A nanobody against a sheet face of a cupin domain

A tyrosine, able both to stack and to hydrogen bond, lies among largely hydrophobic strands at this site on the target, a cupin type-1 domain-containing protein. The binder is a nanobody of 116 residues, numbered sequentially along the chain rather than by an antibody scheme. All structures and outcomes here are computed, and none has been tested by experiment.

Target sequence: MSNMSTTPLAGGSVKIVDSRTFPAATAIAVAEVTVEPGGMRELHWHPTEDEWTYFLSGTARVTEFASSSTAQTFDFQAGDVGFVPATYGHYVENTGNDTLKFLEIFNTGASKRDLSVRTLDDLLYTDIFQDVSLAQWLALIPPQLVQAHLQISNETIAGFNKTKQVVVGPN

Starting nanobody: QVQLQESGGGLVQAGGSLRLSCVASGRSSVLANVVWFRQAPGKERKFVAAIFGEQTFYAESVKGRFTISRDNAKNTVHLQMNSLKPEDTAVYYCHSLDPSRGAFYWGKGTQVTVSS

That tyrosine is the target's Tyr54. At the start it is surrounded by the binder's Val35, Phe37, Phe52, His95 and Leu97. The binder's CDR2 also covers the target's Val17, Val30 and Leu103, while CDR3 reaches the target's Trp52.

The first mutant is Pro99Met, in CDR3, where the proline touches only the target's Trp52. If the binder is given this replacement, it will likely bind the target better. Methionine keeps that contact and adds the target's Ile105 and Asn107, although the binder's Phe52 loses touch with the target's Ile28. A long, flexible side chain probably fills space that proline cannot reach. This mutant becomes the running best.

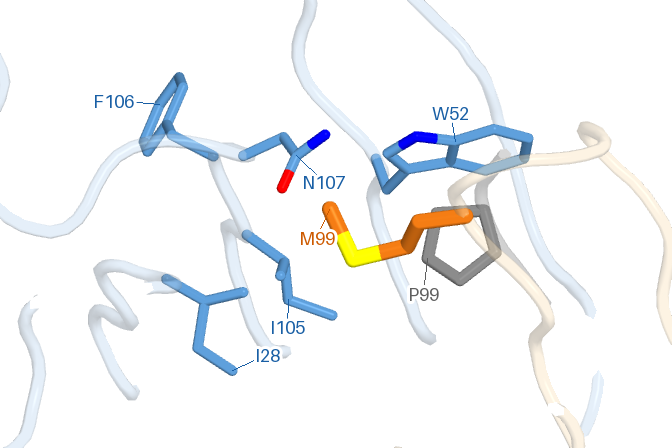
Pro99Met near the target's Ile28, Trp52, Ile105 and Asn107, with the old side chain in gray, the new one in orange and target residues in blue. In every panel, a dashed line is a polar contact in that particular model; some don't hold up in repeat predictions, and the text doesn't count them.

In Ala32Ile + Gln55Tyr, the CDR1 alanine has no consistent partner, and the CDR2 glutamine touches only the target's Val17. For this variant, predicted affinity rises relative to the running best. The new isoleucine still has no consistent partner, but the tyrosine lies against the target's Val17, Asp18, Phe22, Ile28 and Val30 and hydrogen bonds to the Ile28 backbone. A ring covering this mostly hydrophobic patch is a plausible explanation, though the two replacements are not tested apart. Both are carried forward.

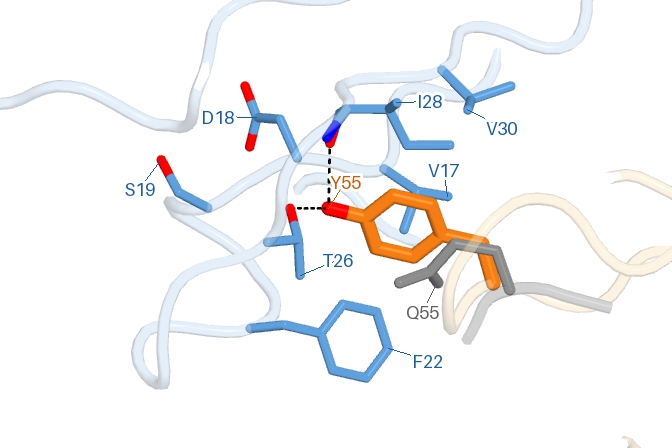
Gln55Tyr with the target's Val17, Asp18, Phe22, Ile28 and Val30.

Phe57Ile + Met99Ile alters a CDR2 ring that rests on the target's Val17, Val30, Glu32 and Leu103, and the methionine, which by now also reaches the target's Ile28. With these replacements, the complex is predicted to form about as readily. Ile57 keeps only the target's Glu32 and Leu103, and Ile99 misses the target's Ile105. The binder's Tyr55 trades packing on the target's Ile28 and Val30 for contact with Met4 and a hydrogen bond to Glu32, which may offset the losses. The running best is unchanged.

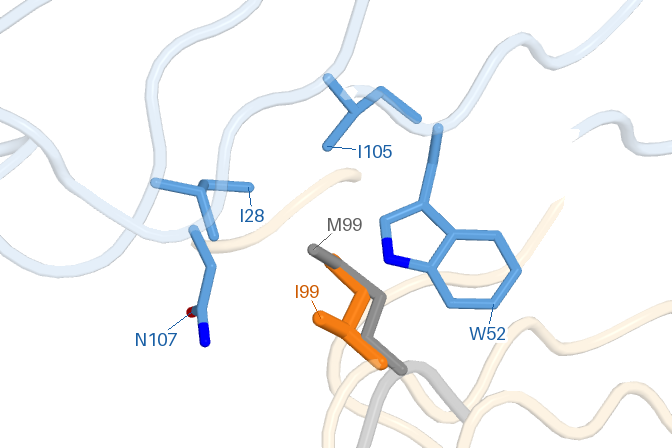
Met99Ile with the target's Ile28, Trp52, Ile105 and Asn107.

Gly53Ile + Gly102Met puts side chains on glycines in CDR2 and CDR3 that only graze the target's Ile28 and Trp52, respectively. Given this pair, the binder will likely bind the target worse. Yet Ile53 packs against the target's Ile28, and Met102 against its Trp52 and Phe83. The added contacts do not explain the result; one of the loops may need the backbone freedom of glycine. Neither replacement is kept.

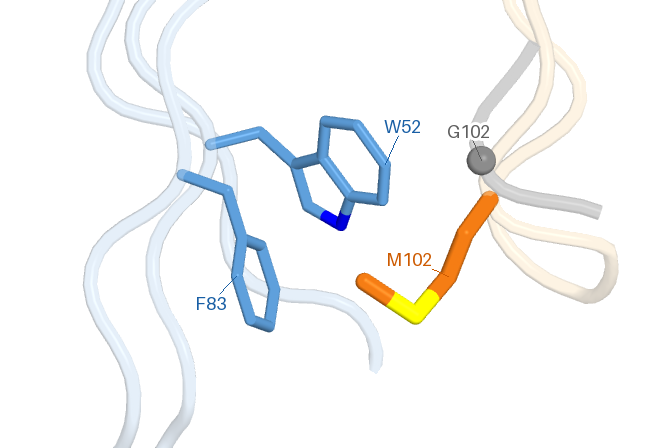
Gly102Met with the target's Trp52 and Phe83.

Phe52Val replaces a CDR2 ring that sits against the target's Tyr54, Leu103 and Ile105. For this mutant, predicted affinity goes up. Valine touches the target's Val30 and Ile105, and the binder's Phe37 comes away from the target's Tyr54. Meanwhile the binder's His95 gains two hydrogen bonds, one through its own backbone to the target's Tyr54 and one to the backbone of the target's Gly79. The smaller side chain may let the two surfaces settle into a better fit. This is the new running best.

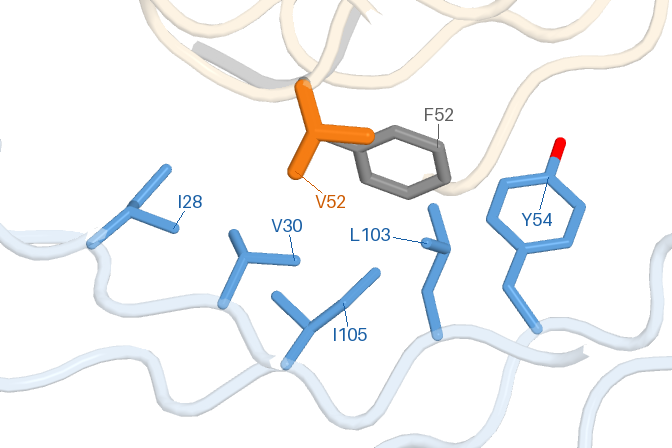
Phe52Val with the target's Val30, Tyr54, Leu103 and Ile105.

Phe57Asp puts a charge in place of the ring on the target's Val17, Val30, Glu32 and Leu103. Upon this replacement, the modelled complex forms about as readily as before. Aspartate gives up the packing and forms a salt bridge with the target's Lys101, but also sits near the like charge of its Glu32. The binder's Tyr55 gains a hydrogen bond to that glutamate while losing the target's Phe22 and the bond to the Ile28 backbone. Gains and losses appear to cancel, and phenylalanine stays.

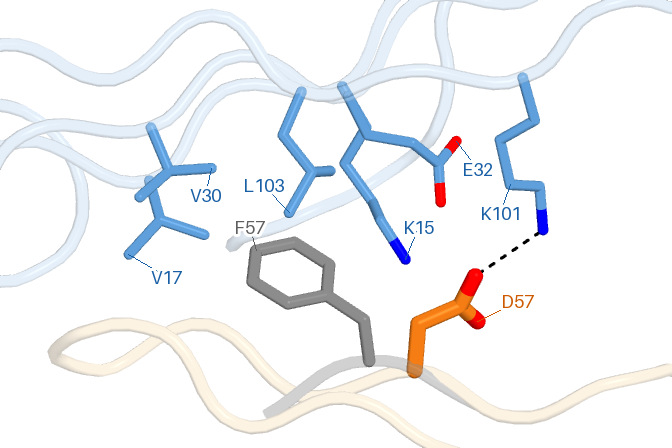
Phe57Asp with the target's Val17, Val30, Glu32, Lys101 and Leu103.

Glu54Thr changes a CDR2 glutamate that leans on the target's Phe22. If the binder carries it, it will likely bind no differently. Threonine only brushes the target's Phe22 and Thr26, suggesting that the glutamate's contact and charge contribute little. The replacement is not adopted.

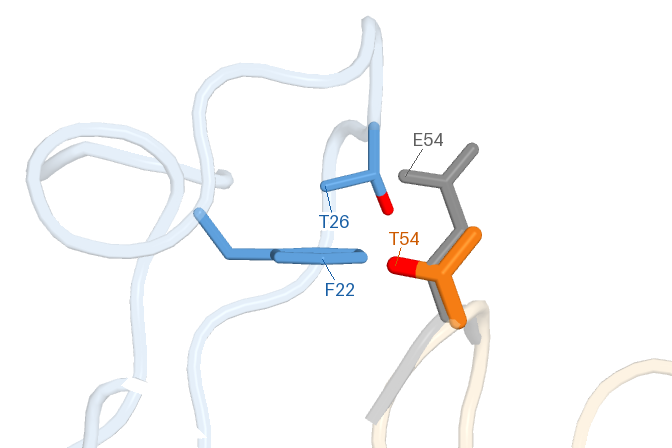
Glu54Thr with the target's Phe22 and Thr26.

In Ile32Leu + Gly102Ala, the isoleucine makes at most glancing contact with the target's Ile28, as does the glycine with the target's Trp52. Predicted affinity for this variant stays level. Both new side chains pack against those same partners, to no evident benefit. A methyl group seems tolerable at binder position 102, so glycine is probably not essential there. The running best stands.

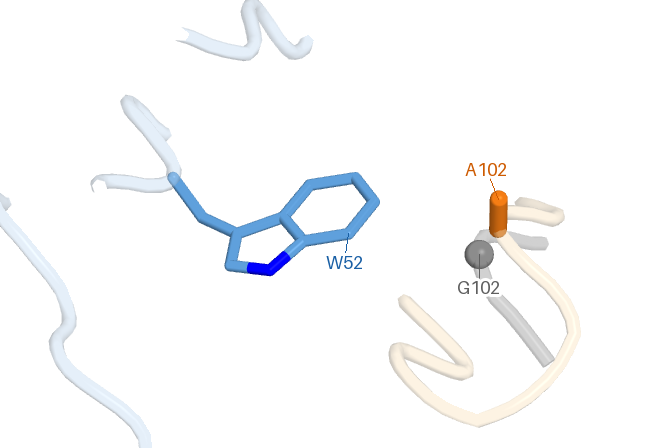
Gly102Ala with the target's Trp52.

Glu54Met + Met99Tyr changes the glutamate beside the target's Phe22 and the methionine among the target's Ile28, Trp52, Ile105 and Asn107. With this pair, the complex is predicted to form far less readily. Met54 touches the target's Ala24 instead. Tyr99 loses the target's Ile105, keeps the other partners and hydrogen bonds to Asn107. The rigid ring may fit poorly despite that bond, though this mutant alone cannot assign the blame. It is set aside.

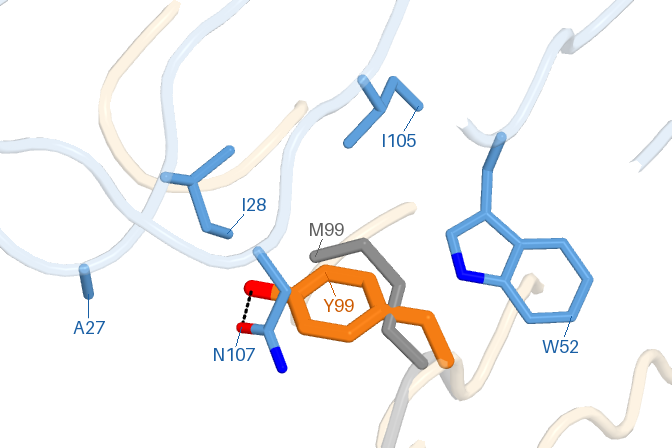
Met99Tyr with the target's Ile28, Trp52, Ile105 and Asn107.

Val35Tyr + Phe104Trp enlarges a CDR1 valine on the target's Tyr54 and Leu56, and a CDR3 phenylalanine on the target's Val81. Given both, the binder is expected to bind about as well as before. Tyr35 extends to the target's Leu103, and Trp104 stays on its Val81. The binder's Phe37 moves from the target's Leu56 to Tyr54, and the binder's His95 loses its two recently gained hydrogen bonds. Extra packing may be bought at the cost of those bonds, and the pair is not kept.

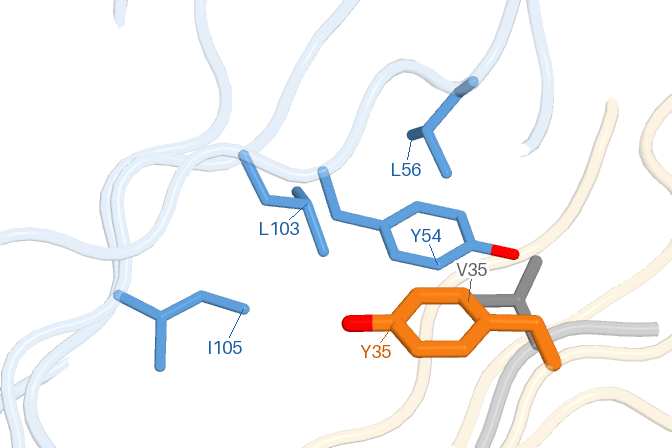
Val35Tyr with the target's Tyr54, Leu56, Leu103 and Ile105.

Tyr55Leu + Met99Pro replaces the tyrosine on the target's Val17, Phe22, Ile28 and Val30, and returns the methionine, with its reach from the target's Trp52 to Ile105, to proline. For this variant, predicted affinity falls sharply. Leucine picks up the target's Ala25 but loses both packing and the hydrogen bond at Ile28, while proline touches only the target's Trp52. Proline has already fared worse than methionine, so leucine's share of the drop is uncertain. Both are dropped.

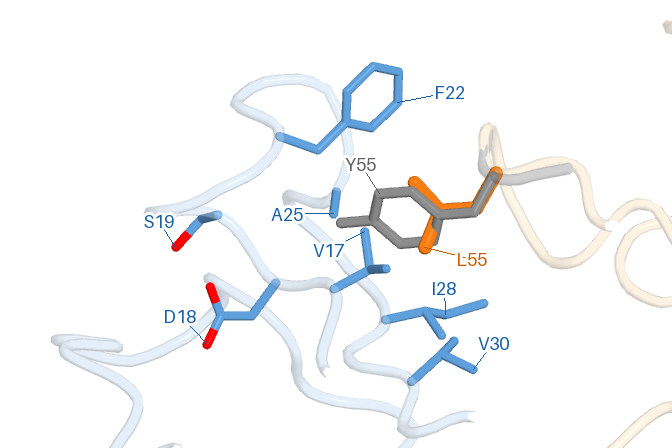
Tyr55Leu with the target's Val17, Phe22, Ala25, Ile28 and Val30.

Met99Tyr now comes alone, replacing the methionine against the target's Ile28, Trp52, Ile105 and Asn107. Upon this replacement, the modelled complex forms far less readily. The ring misses the target's Ile105, and the binder's Tyr55 loses the target's Val30 and its bond to the Ile28 backbone. This replacement is therefore enough to account for the earlier drop with Glu54Met. Isoleucine also missed Ile105 in a mutant that held level, so the ring's bulk and stiffness are the likelier cause. Methionine stays.

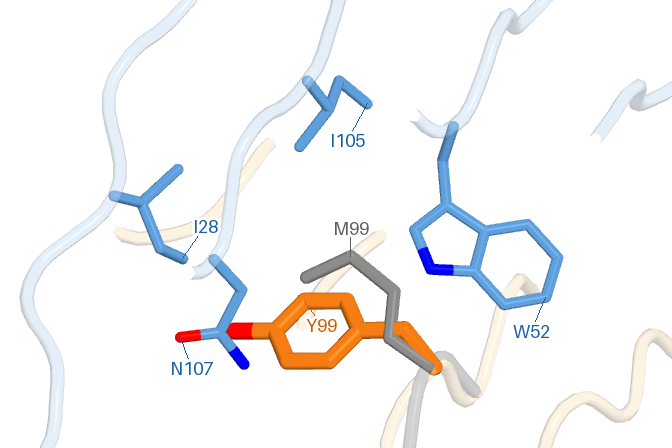
Met99Tyr as a single replacement, with the target's Ile28, Trp52, Ile105 and Asn107.

Tyr55Phe removes the hydroxyl from the ring that covers the target's Val17, Phe22, Ile28 and Val30 and bonds to the Ile28 backbone. If the binder is given this replacement, it will likely bind much the same. Phenylalanine loses both interactions with the target's Ile28 and keeps the rest, so the ring's packing appears to matter more than the hydrogen bond. The running best keeps its tyrosine.

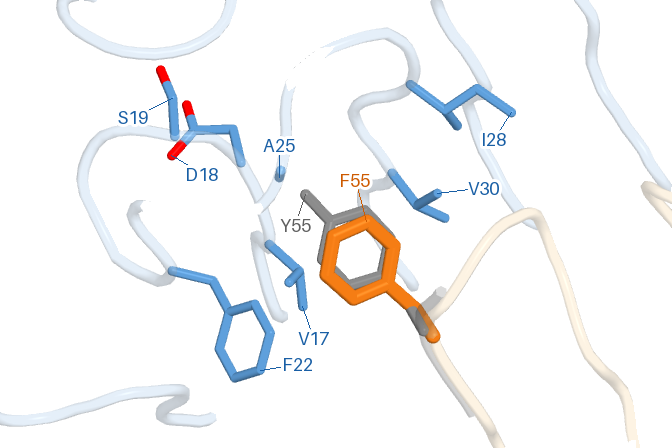
Tyr55Phe with the target's Val17, Phe22, Ile28 and Val30.

His95Ala trims a CDR3 histidine that packs against the target's Tyr54, bonds to it through both side chain and backbone, and bonds to the target's Gly79 backbone. For this mutant, predicted affinity falls. Only the bond from the alanine's backbone survives. The binder's Phe104 gains contact with the target's Tyr54 and Gly79, but the binder's Leu97 loses Tyr54 and its Met99 loses the target's Ile28. Histidine probably both anchors the interface and positions CDR3, and it is retained.

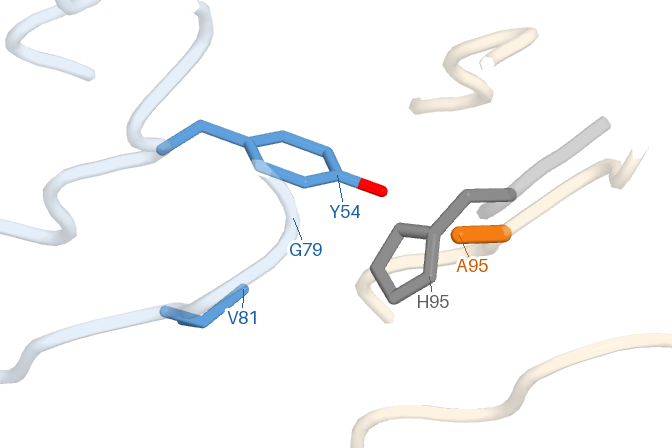
His95Ala with the target's Tyr54, Gly79 and Val81.

Val52Thr + Phe104Ile changes the valine on the target's Val30 and Ile105 and the phenylalanine on the target's Val81. With these replacements, the complex is expected to form as readily. Threonine only skims the target's Val30, Leu103 and Ile105, and isoleucine still rests on its Val81. Since threonine is about the size of valine, compactness may count for more than close packing at binder position 52. The running best remains.

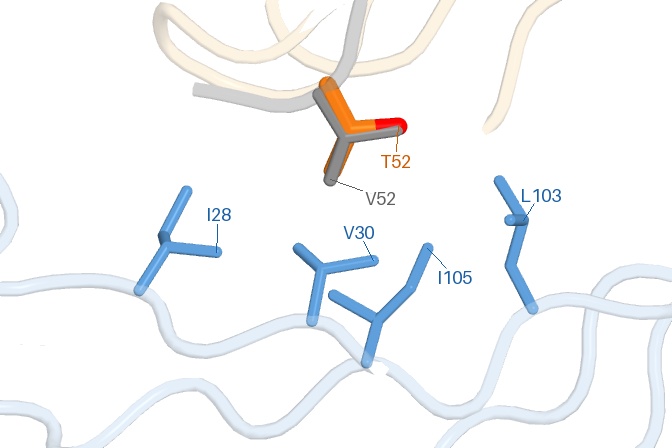
Val52Thr with the target's Val30, Leu103 and Ile105.

Val52Trp + Phe104Met alters the same valine, on the target's Val30 and Ile105, and the same phenylalanine, on its Val81. Given this pair, the binder will likely bind the target far worse. Methionine keeps the Val81 contact, while tryptophan meets the target's Tyr54, Leu103 and Ile105, as the original phenylalanine did. The binder's His95 loses the two hydrogen bonds that arrived with valine, and its Met99 loses the target's Ile28. Bulk at binder position 52 is the probable cause, though it is not isolated here. The pair is not kept.

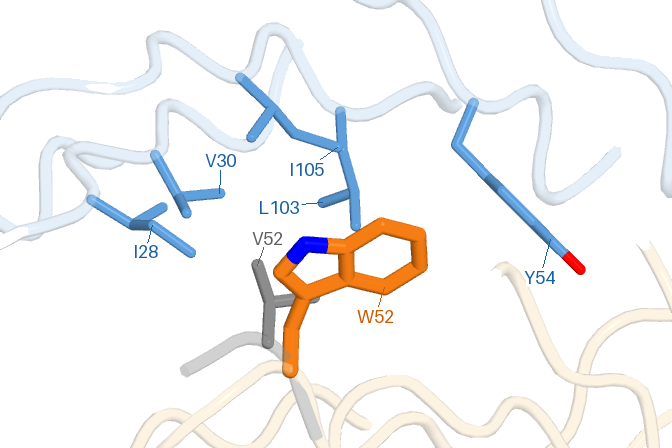
Val52Trp with the target's Val30, Tyr54, Leu103 and Ile105.

The best design overall carries Ala32Ile + Phe52Val + Gln55Tyr + Pro99Met. It is predicted to bind far better than the starting nanobody, and its interface is modelled with confidence.

Final nanobody: QVQLQESGGGLVQAGGSLRLSCVASGRSSVLINVVWFRQAPGKERKFVAAIVGEYTFYAESVKGRFTISRDNAKNTVHLQMNSLKPEDTAVYYCHSLDMSRGAFYWGKGTQVTVSS

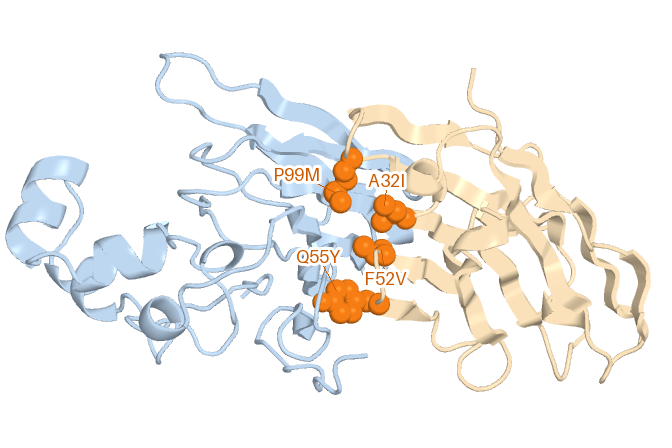
The whole final complex, with the target in pale blue, the binder in pale orange and the side chains that differ from the start as orange spheres.

The predictions favor a binder with histidine at position 95, hydrogen bonding to the target's Tyr54 and Gly79, and a flexible hydrophobic side chain such as methionine at 99, among the target's Ile28, Trp52, Ile105 and Asn107. They favor a compact residue such as valine at binder position 52, facing the target's Val30 and Ile105. At binder position 55 they point to an aromatic ring over the target's Val17, Phe22 and Val30, with the hydroxyl optional. Around these, the binder's Val35, Phe37, Phe47 and Leu97 cover the target's Tyr54, Leu56 and Val81. Binder positions 32, 54, 57 and 104 accept the alternatives found in the level mutants, with no predicted gain.

The predictions weigh against tyrosine or proline at binder position 99, large rings at 52, alanine at 95, and bulky side chains at 53 and 102 together. On this surface they appear to reward a side chain sized to its space more than one that simply touches more of the target.